# Nanobody changes against a Chloracidobacterium aldolase

The target is 2-dehydro-3-deoxyphosphogluconate aldolase from Chloracidobacterium.

Target sequence: MSADDLLQRFFTRRLIASLRSASAEIAVQSARILIESGIRIIEVPHATPGAMRVIGDIRHQFGDDVAIGIGDAPTIEAVDRAIKANAQFATLAYDNARVVDFCRKRHLLAIPAGATPREVALLAERGASLVRVFPVAAFGGAVYLGHLRRALPNVHLLAAGGINLADVADYFRAGASVVAVGSGLFPSLADGRPDFAALADRARQLLATPIPPLA

Starting nanobody, numbered sequentially along the chain: EVQLVESGGGLVQPGGSLRLSCAASGFPIRFFTMSWVRQAPGKGLEWIGRIVPSGTINYNPSLKSLVTISRDNSKNTLYLQMNSLRAEDTATYYCAKNAPDSIGPPGDLDGIDYWGQGTTVTVSS

Co-folded model of the target and the binder:
Amino acid sequence: MSADDLLQRFFTRRLIASLRSASAEIAVQSARILIESGIRIIEVPHATPGAMRVIGDIRHQFGDDVAIGIGDAPTIEAVDRAIKANAQFATLAYDNARVVDFCRKRHLLAIPAGATPREVALLAERGASLVRVFPVAAFGGAVYLGHLRRALPNVHLLAAGGINLADVADYFRAGASVVAVGSGLFPSLADGRPDFAALADRARQLLATPIPPLA
Amino acid sequence: EVQLVESGGGLVQPGGSLRLSCAASGFPIRFFTMSWVRQAPGKGLEWIGRIVPSGTINYNPSLKSLVTISRDNSKNTLYLQMNSLRAEDTATYYCAKNAPDSIGPPGDLDGIDYWGQGTTVTVSS
Repeated sequence: MSADDLLQRFFTRRLIASLRSASAEIAVQSARILIESGIRIIEVPHATPGAMRVIGDIRHQFGDDVAIGIGDAPTIEAVDRAIKANAQFATLAYDNARVVDFCRKRHLLAIPAGATPREVALLAERGASLVRVFPVAAFGGAVYLGHLRRALPNVHLLAAGGINLADVADYFRAGASVVAVGSGLFPSLADGRPDFAALADRARQLLATPIPPLA
Repeated sequence: EVQLVESGGGLVQPGGSLRLSCAASGFPIRFFTMSWVRQAPGKGLEWIGRIVPSGTINYNPSLKSLVTISRDNSKNTLYLQMNSLRAEDTATYYCAKNAPDSIGPPGDLDGIDYWGQGTTVTVSS
């Protein structure tokens, strides 16, 4: 799938599931459940145990039916390993110019992050198609995103970081183009065991979110 | 499949004006950096300007007084308005599209992944 096709999927599907897993085996099973529920864009955080194997296994099993990328990629080396595992995109925790430039040269879709109006504006002025706002909940959530949209009305934003399922609709109403949910999809169990039925239910809840037309 | 088709070129007298169009298909231009680039006979490529997804426009400083870039996202069309044309503005004019994530400084052609066929402008008496 080309970077053009992938970006268009981001703007048509509007929802990203960011995996939260204690093992590669659980991560792959979680991804399968999410995909069977209708999720079409999955981010594997760089810190996921066996992240590259997880990416490779999902790519092998589902092909282009799902878009799979590495999340919070910290270095060129991490991105290079993800490309070799057939990752289709990278999200970044900040405007890491060296990683952004490497992704551009390798034709990998990179989604860098800013938190403040200046950081977001500078990325947009440099040609970013989609700017991740991270960690959005810590900065004030949907209300904060709305202030960013008023200041920067022509910038497409990916809201990420600390988003609860109950608040996803608020982020879209505030003007998010794309919303990513991580821990809000994955219940924390005291004994550490995954609750896959709860995961499936939460995925259906996420997908039922009313989403206004893309601005 | 991505296509970029320039039109509006032709013969114009010195001091005249011309508006070039670039009809894009296969992608929505509003999400991509779009550029105008020209090549005079026997010369290399000269970057004219760009419009980024957010709507910010950058111009080559040496051409800034001559040109205006605009787009109509509903028609998926990029425009180049040229005024006060001179013989040295005789060139083939190309529309170009950047890959998504092509974040870089103005005038950097490395991010362009598709070029139009070009339209020829001749400025002559």

All structures and binding outcomes here are computed predictions, untested by experiment.

## Trial 1: Phe31 to Arg, Asp101 to Arg

With arginine replacing binder Phe31 and Asp101, predicted association is strongly disfavored relative to the starting design, which remains the reference. Phe31 had packed against target Phe11, His156 and Leu214, and Asp101 against target Leu109 and Ala110. These largely nonpolar patches may reject long, charged side chains, but no reliable pose emerges to confirm that.

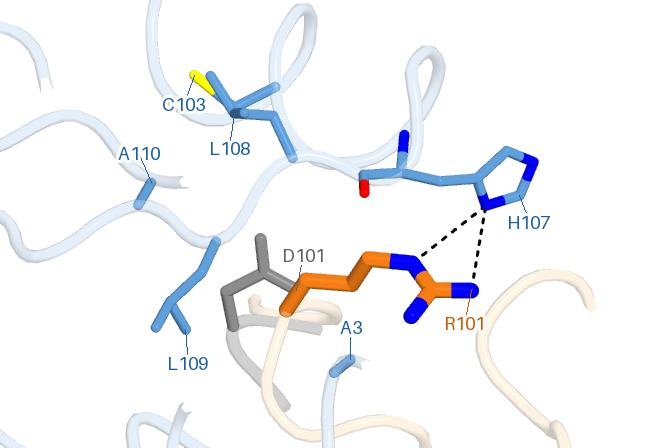
Binder Asp101 (gray) to Arg (orange), with target residues including His107, Leu109 and Ala110 in blue. Here and below, any dashes link polar atoms that lie close in one sampled model; the text goes by what most predictions agree on, which may be fewer bonds.

## Trial 2: Asn98 to Asp

Changing binder Asn98 to Asp brings a predicted loss. Neither residue touches the target consistently, so contacts do not explain the result.

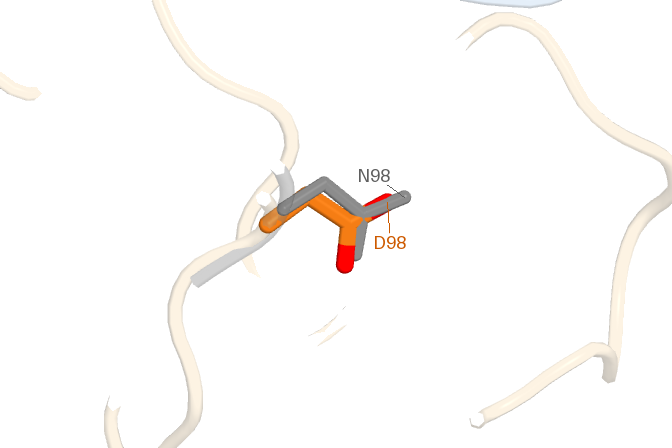
Binder Asn98 to Asp, with no target residue near enough to draw.

## Trial 3: Asp101 to Ala

The sequence containing Asp101 to Ala is predicted to bind more tightly and becomes the reference. This CDR3 residue gives up packing on target Leu109 and Ala110, plus a hydrogen bond to the latter's backbone, and rests against target His107. Removing a charge from nonpolar surroundings plausibly outweighs the lost bond.

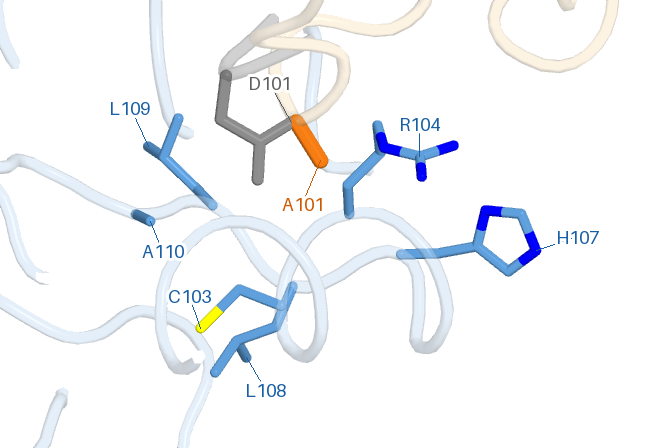
Binder Asp101 to Ala beside target His107, Leu109 and Ala110.

## Trial 4: Arg30 to Glu

For the binder carrying Arg30 to Glu, modelled association is disfavored. In CDR1, arginine donates a hydrogen bond to the backbone of target Ala215. Glutamate cannot, and finds no lasting substitute contact, which probably explains the decline.

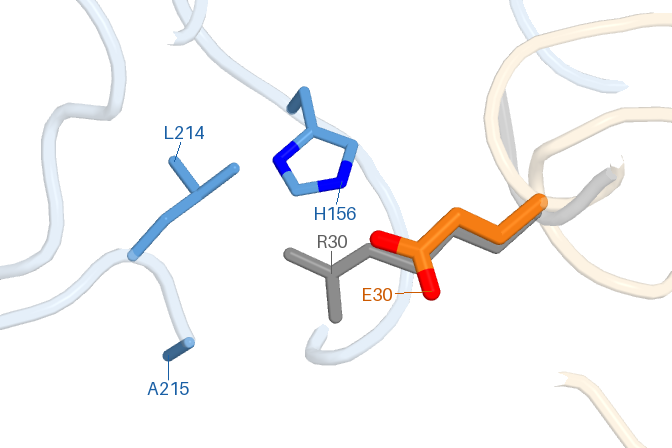
Binder Arg30 to Glu near target Leu214 and Ala215.

## Trial 5: Val52 to Arg

The computed verdict on binder Val52 to Arg is a large loss. This CDR2 valine lies against target Gly127, where the absent side chain permits a close approach. Arginine may not fit there, though it yields no dependable pose to inspect.

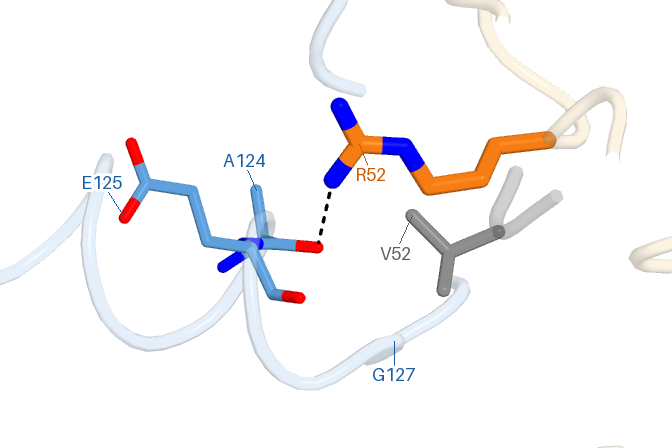
Binder Val52 to Arg near target Ala124, Glu125 and Gly127.

## Trial 6: Ser54 to Asp, Ala101 to Thr

The sequence containing Ser54 to Asp and Ala101 to Thr is expected to bind about as tightly as the reference. Aspartate packs against target Ala124, Asn154 and Val155, which serine only grazed. Threonine keeps target His107 and adds Leu108 and Leu109. More contact brings no net benefit, and the pair is dropped.

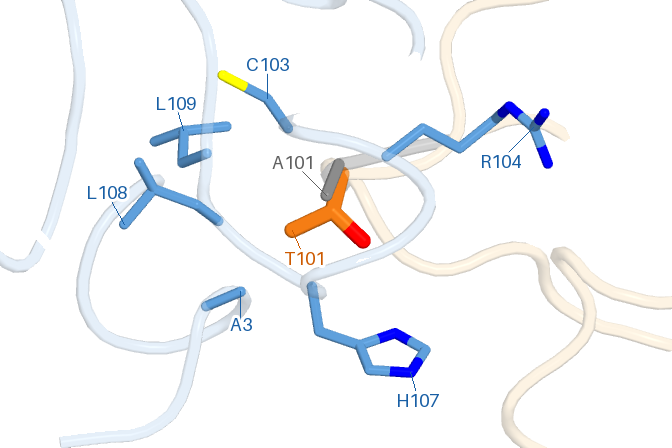
Binder Ala101 to Thr beside target His107, Leu108 and Leu109.

## Trial 7: Val52 to Thr, Ser54 to Thr

With threonine replacing binder Val52 and Ser54, predicted association is strongly disfavored. Thr52 still meets target Gly127, and Thr54 settles against target Asn154 and Val155, so the contacts show no obvious fault. Trading a valine methyl for a hydroxyl may be costly, but neither change is isolated.

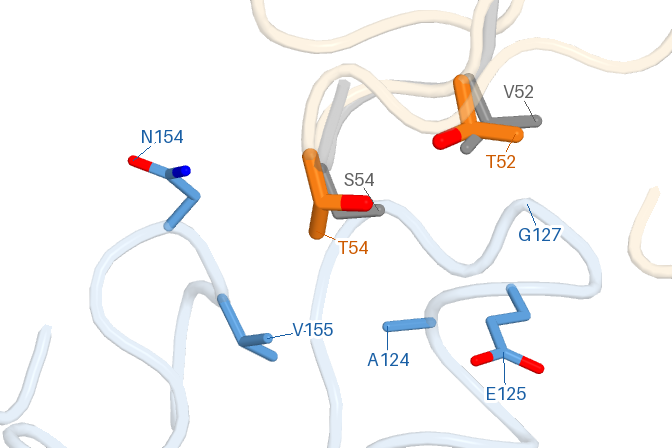
Binder Val52 to Thr and Ser54 to Thr near target Gly127, Asn154 and Val155.

## Trial 8: Val52 to Ser

Binder Val52 to Ser gives a large predicted loss. Serine only brushes target Ala124 and Gly127, although binder Ser54 gains contact with target Val155. Position 52 appears to need more nonpolar bulk against the glycine.

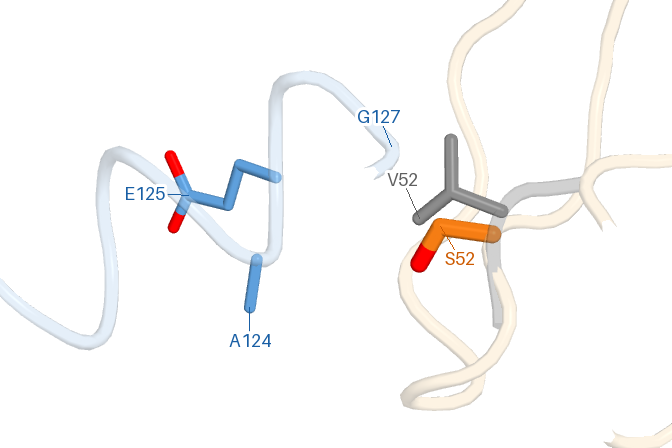
Binder Val52 to Ser near target Ala124 and Gly127.

## Trial 9: Ala101 to Val, Ile103 to Val

The sequence containing Ala101 to Val and Ile103 to Val is predicted to bind more loosely. Binder residue 101 exchanges target His107 for Arg104 and Leu109. Binder Ile103 had nestled among target Val100, Pro112, Arg126 and Ala128, whereas valine makes only a backbone hydrogen bond to Arg126. An underfilled pocket is a plausible cause, though either change could contribute.

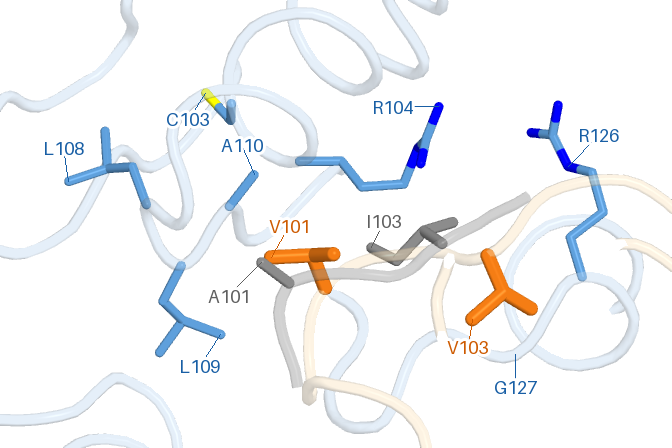
Binder Ala101 to Val and Ile103 to Val near target Arg104, Leu109 and Arg126.

## Trial 10: Phe31 to Tyr, Ser102 to Tyr

With tyrosine replacing binder Phe31 and Ser102, modelled association is on par with the reference, which stays. Tyr31 preserves the ring's packing against target Phe11, His156 and Leu214, suggesting that either aromatic residue suits this patch. Tyr102 firms up a glancing contact with target Arg104, without evident reward.

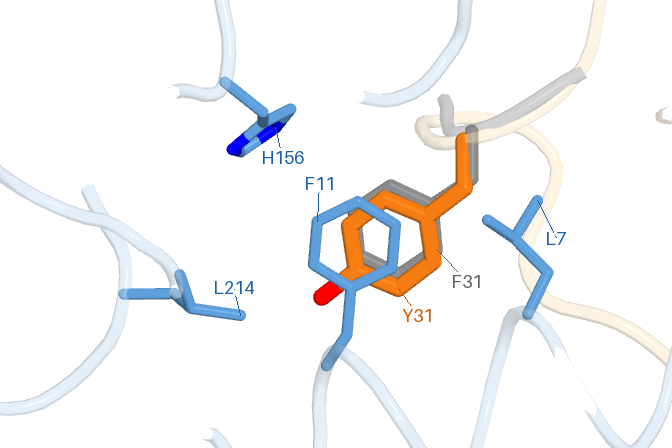
Binder Phe31 to Tyr beside target Phe11, His156 and Leu214.

## Trial 11: Pro28 to Thr, Ser54 to Asp

Binder Pro28 to Thr with Ser54 to Asp produces a large computed loss. Position 28 loses most of its contact with target Gln8, while Asp54 presses against target Ala124 and Asn154. Proline's packing and rigidity may support CDR1, but the aspartate could share the blame.

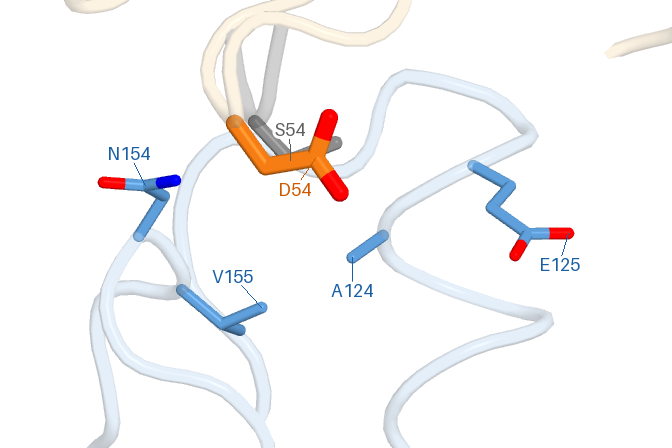
Binder Ser54 to Asp near target Ala124, Asn154 and Val155.

## Trial 12: Val52 to Ile

The sequence containing Val52 to Ile is expected to bind more loosely. Isoleucine reaches target Glu125 as well as Gly127, but binder Asp108 loses its salt bridge with target Arg104. Even one extra carbon here may shift the binder enough to disturb another loop.

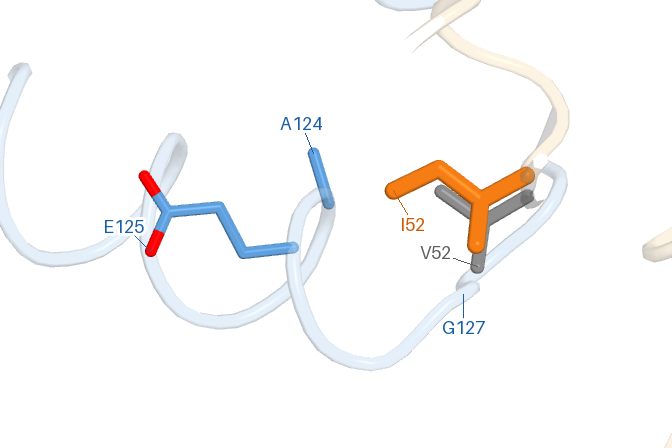
Binder Val52 to Ile beside target Glu125 and Gly127.

## Trial 13: Gly26 to Gln

For the binder carrying Gly26 to Gln, predicted association roughly matches the reference, and the change is not kept. Both residues merely skim target Gln8, consistent with a peripheral position.

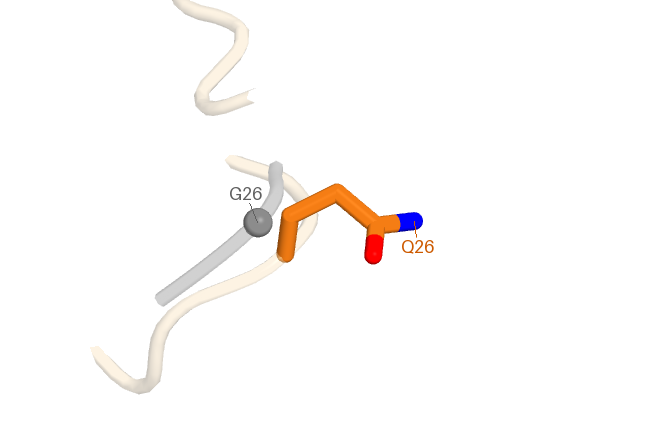
Binder Gly26 to Gln, with no target residue within drawing distance.

## Trial 14: Phe31 to Val, Asn58 to Pro

The verdict on binder Phe31 to Val with Asn58 to Pro is a large predicted loss. Valine retains target Phe11 and His156 but misses Leu214, and binder Arg30 loses its bond to target Ala215. Proline drops a faint contact with target Glu125. Both reduced CDR1 coverage and a constrained CDR2 backbone could matter.

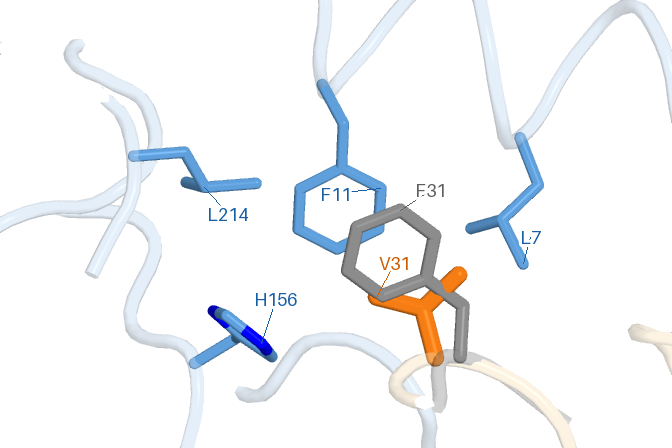
Binder Phe31 to Val near target Phe11, His156 and Leu214.

## Trial 15: Thr33 to Ala, Lys97 to Arg

The sequence containing Thr33 to Ala and Lys97 to Arg is predicted to bind far more loosely. Alanine loses only a marginal contact with target Gly127, while arginine keeps the salt bridge to target Asp4 and adds packing there. These contacts leave so large a decline unexplained.

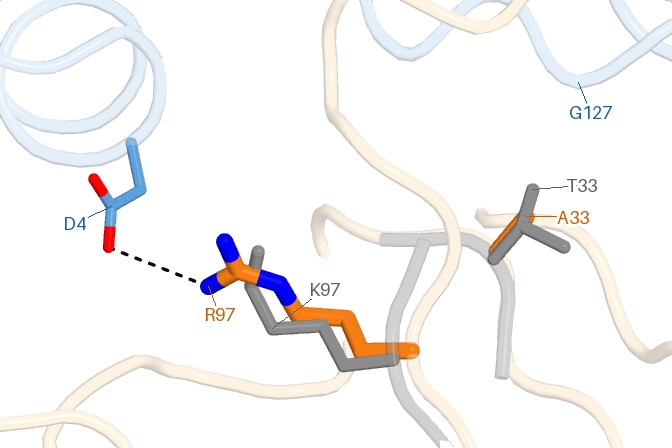
Binder Thr33 to Ala and Lys97 to Arg with target Asp4 and Gly127.

## Trial 16: Phe32 to Tyr, Pro100 to His

For the binder carrying Phe32 to Tyr and Pro100 to His, computed association is disfavored. Both gain hydrogen bonds to the target backbone, tyrosine at Asp4 and histidine at Leu109. However, proline's packing against target Asp4 disappears, as does binder Arg50's bond to target Glu125. New hydrogen bonds may not repay the cost of displacing water and altering the fit.

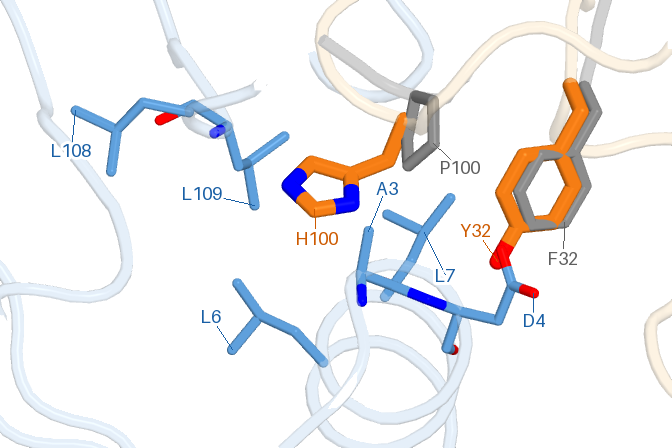
Binder Phe32 to Tyr and Pro100 to His near target Asp4, Leu7 and Leu109.

## Trial 17: Ser54 to Ala, Ala101 to Thr

Binder Ser54 to Ala with Ala101 to Thr brings a predicted gain, and both enter the reference. Alanine rests against target Val155, while threonine extends from target His107 to Leu108 and Leu109. This design differs from trial 6 only at position 54, suggesting that a small nonpolar group suits that spot better than a carboxylate.

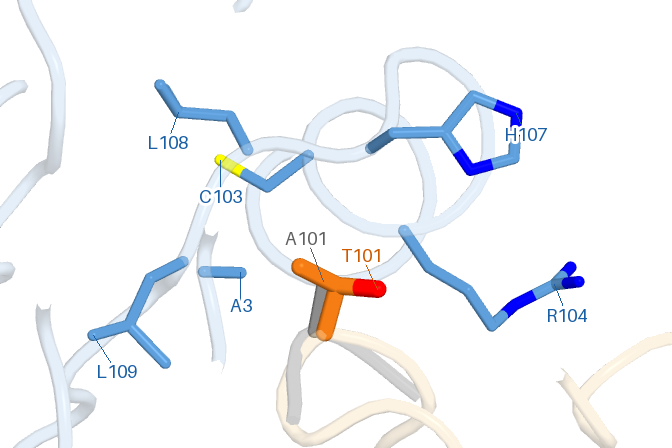
Binder Ala101 to Thr alongside target His107, Leu108 and Leu109.

## Trial 18: Asn58 to Asp, Thr101 to Asn

The sequence containing Asn58 to Asp and Thr101 to Asn is predicted to bind more tightly, and both are kept. Binder residue 58 still only grazes target Glu125. Asn101 leaves target His107 and Leu108, packs against Leu109, Ala128 and Leu130, and hydrogen-bonds to the target backbone at Ala110, Ser129 and Leu130. Binder Ile103 gains target Leu123, while binder Arg50 and Thr56 lose target Glu125. A neutral amide that both donates and accepts hydrogen bonds plausibly helps, although neither change is tested alone.

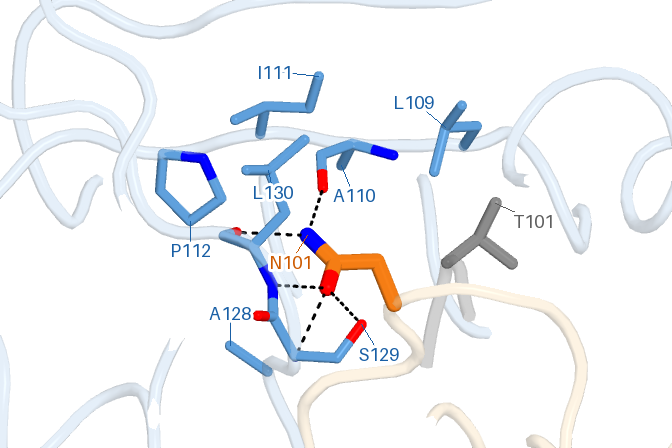
Binder Thr101 to Asn, with the old binder overlaid on the new pose, near target Ala110, Ser129 and Leu130.

## What this target wants

The best design carries Ser54 to Ala, Asn58 to Asp and Asp101 to Asn. It is predicted to bind far better than the start, with a confidently modelled interface.

Final sequence: EVQLVESGGGLVQPGGSLRLSCAASGFPIRFFTMSWVRQAPGKGLEWIGRIVPAGTIDYNPSLKSLVTISRDNSKNTLYLQMNSLRAEDTATYYCAKNAPNSIGPPGDLDGIDYWGQGTTVTVSS

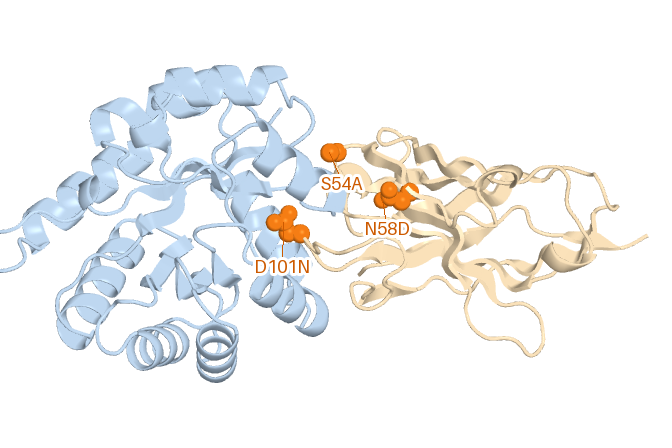
The final complex, with the target pale blue, the binder pale orange and the changed side chains as orange spheres.

In CDR3, the predictions favor an uncharged residue at binder position 101, with the best design using asparagine to engage the target backbone. They support keeping binder Ile103 in the pocket around target Val100 and Pro112, and binder Pro100 against target Ala3, Asp4 and Leu7. Salt bridges link binder Lys97 to target Asp4, and binder Asp108 and Asp110 to target Arg104.

In CDR1, they favor an aromatic ring at 31 against target Phe11 and His156, and Arg30 as a hydrogen-bond donor. In CDR2, they favor compact nonpolar side chains: valine at 52 against target Gly127, and alanine over aspartate at 54.

The predictions argue against larger or more polar residues at binder position 52 and acidic replacements at 30 or 98. Paired changes also suggest caution in shortening binder residues 31 or 103, or replacing Pro28, Thr33 or Lys97. Added contacts alone are a poor guide to better predicted binding.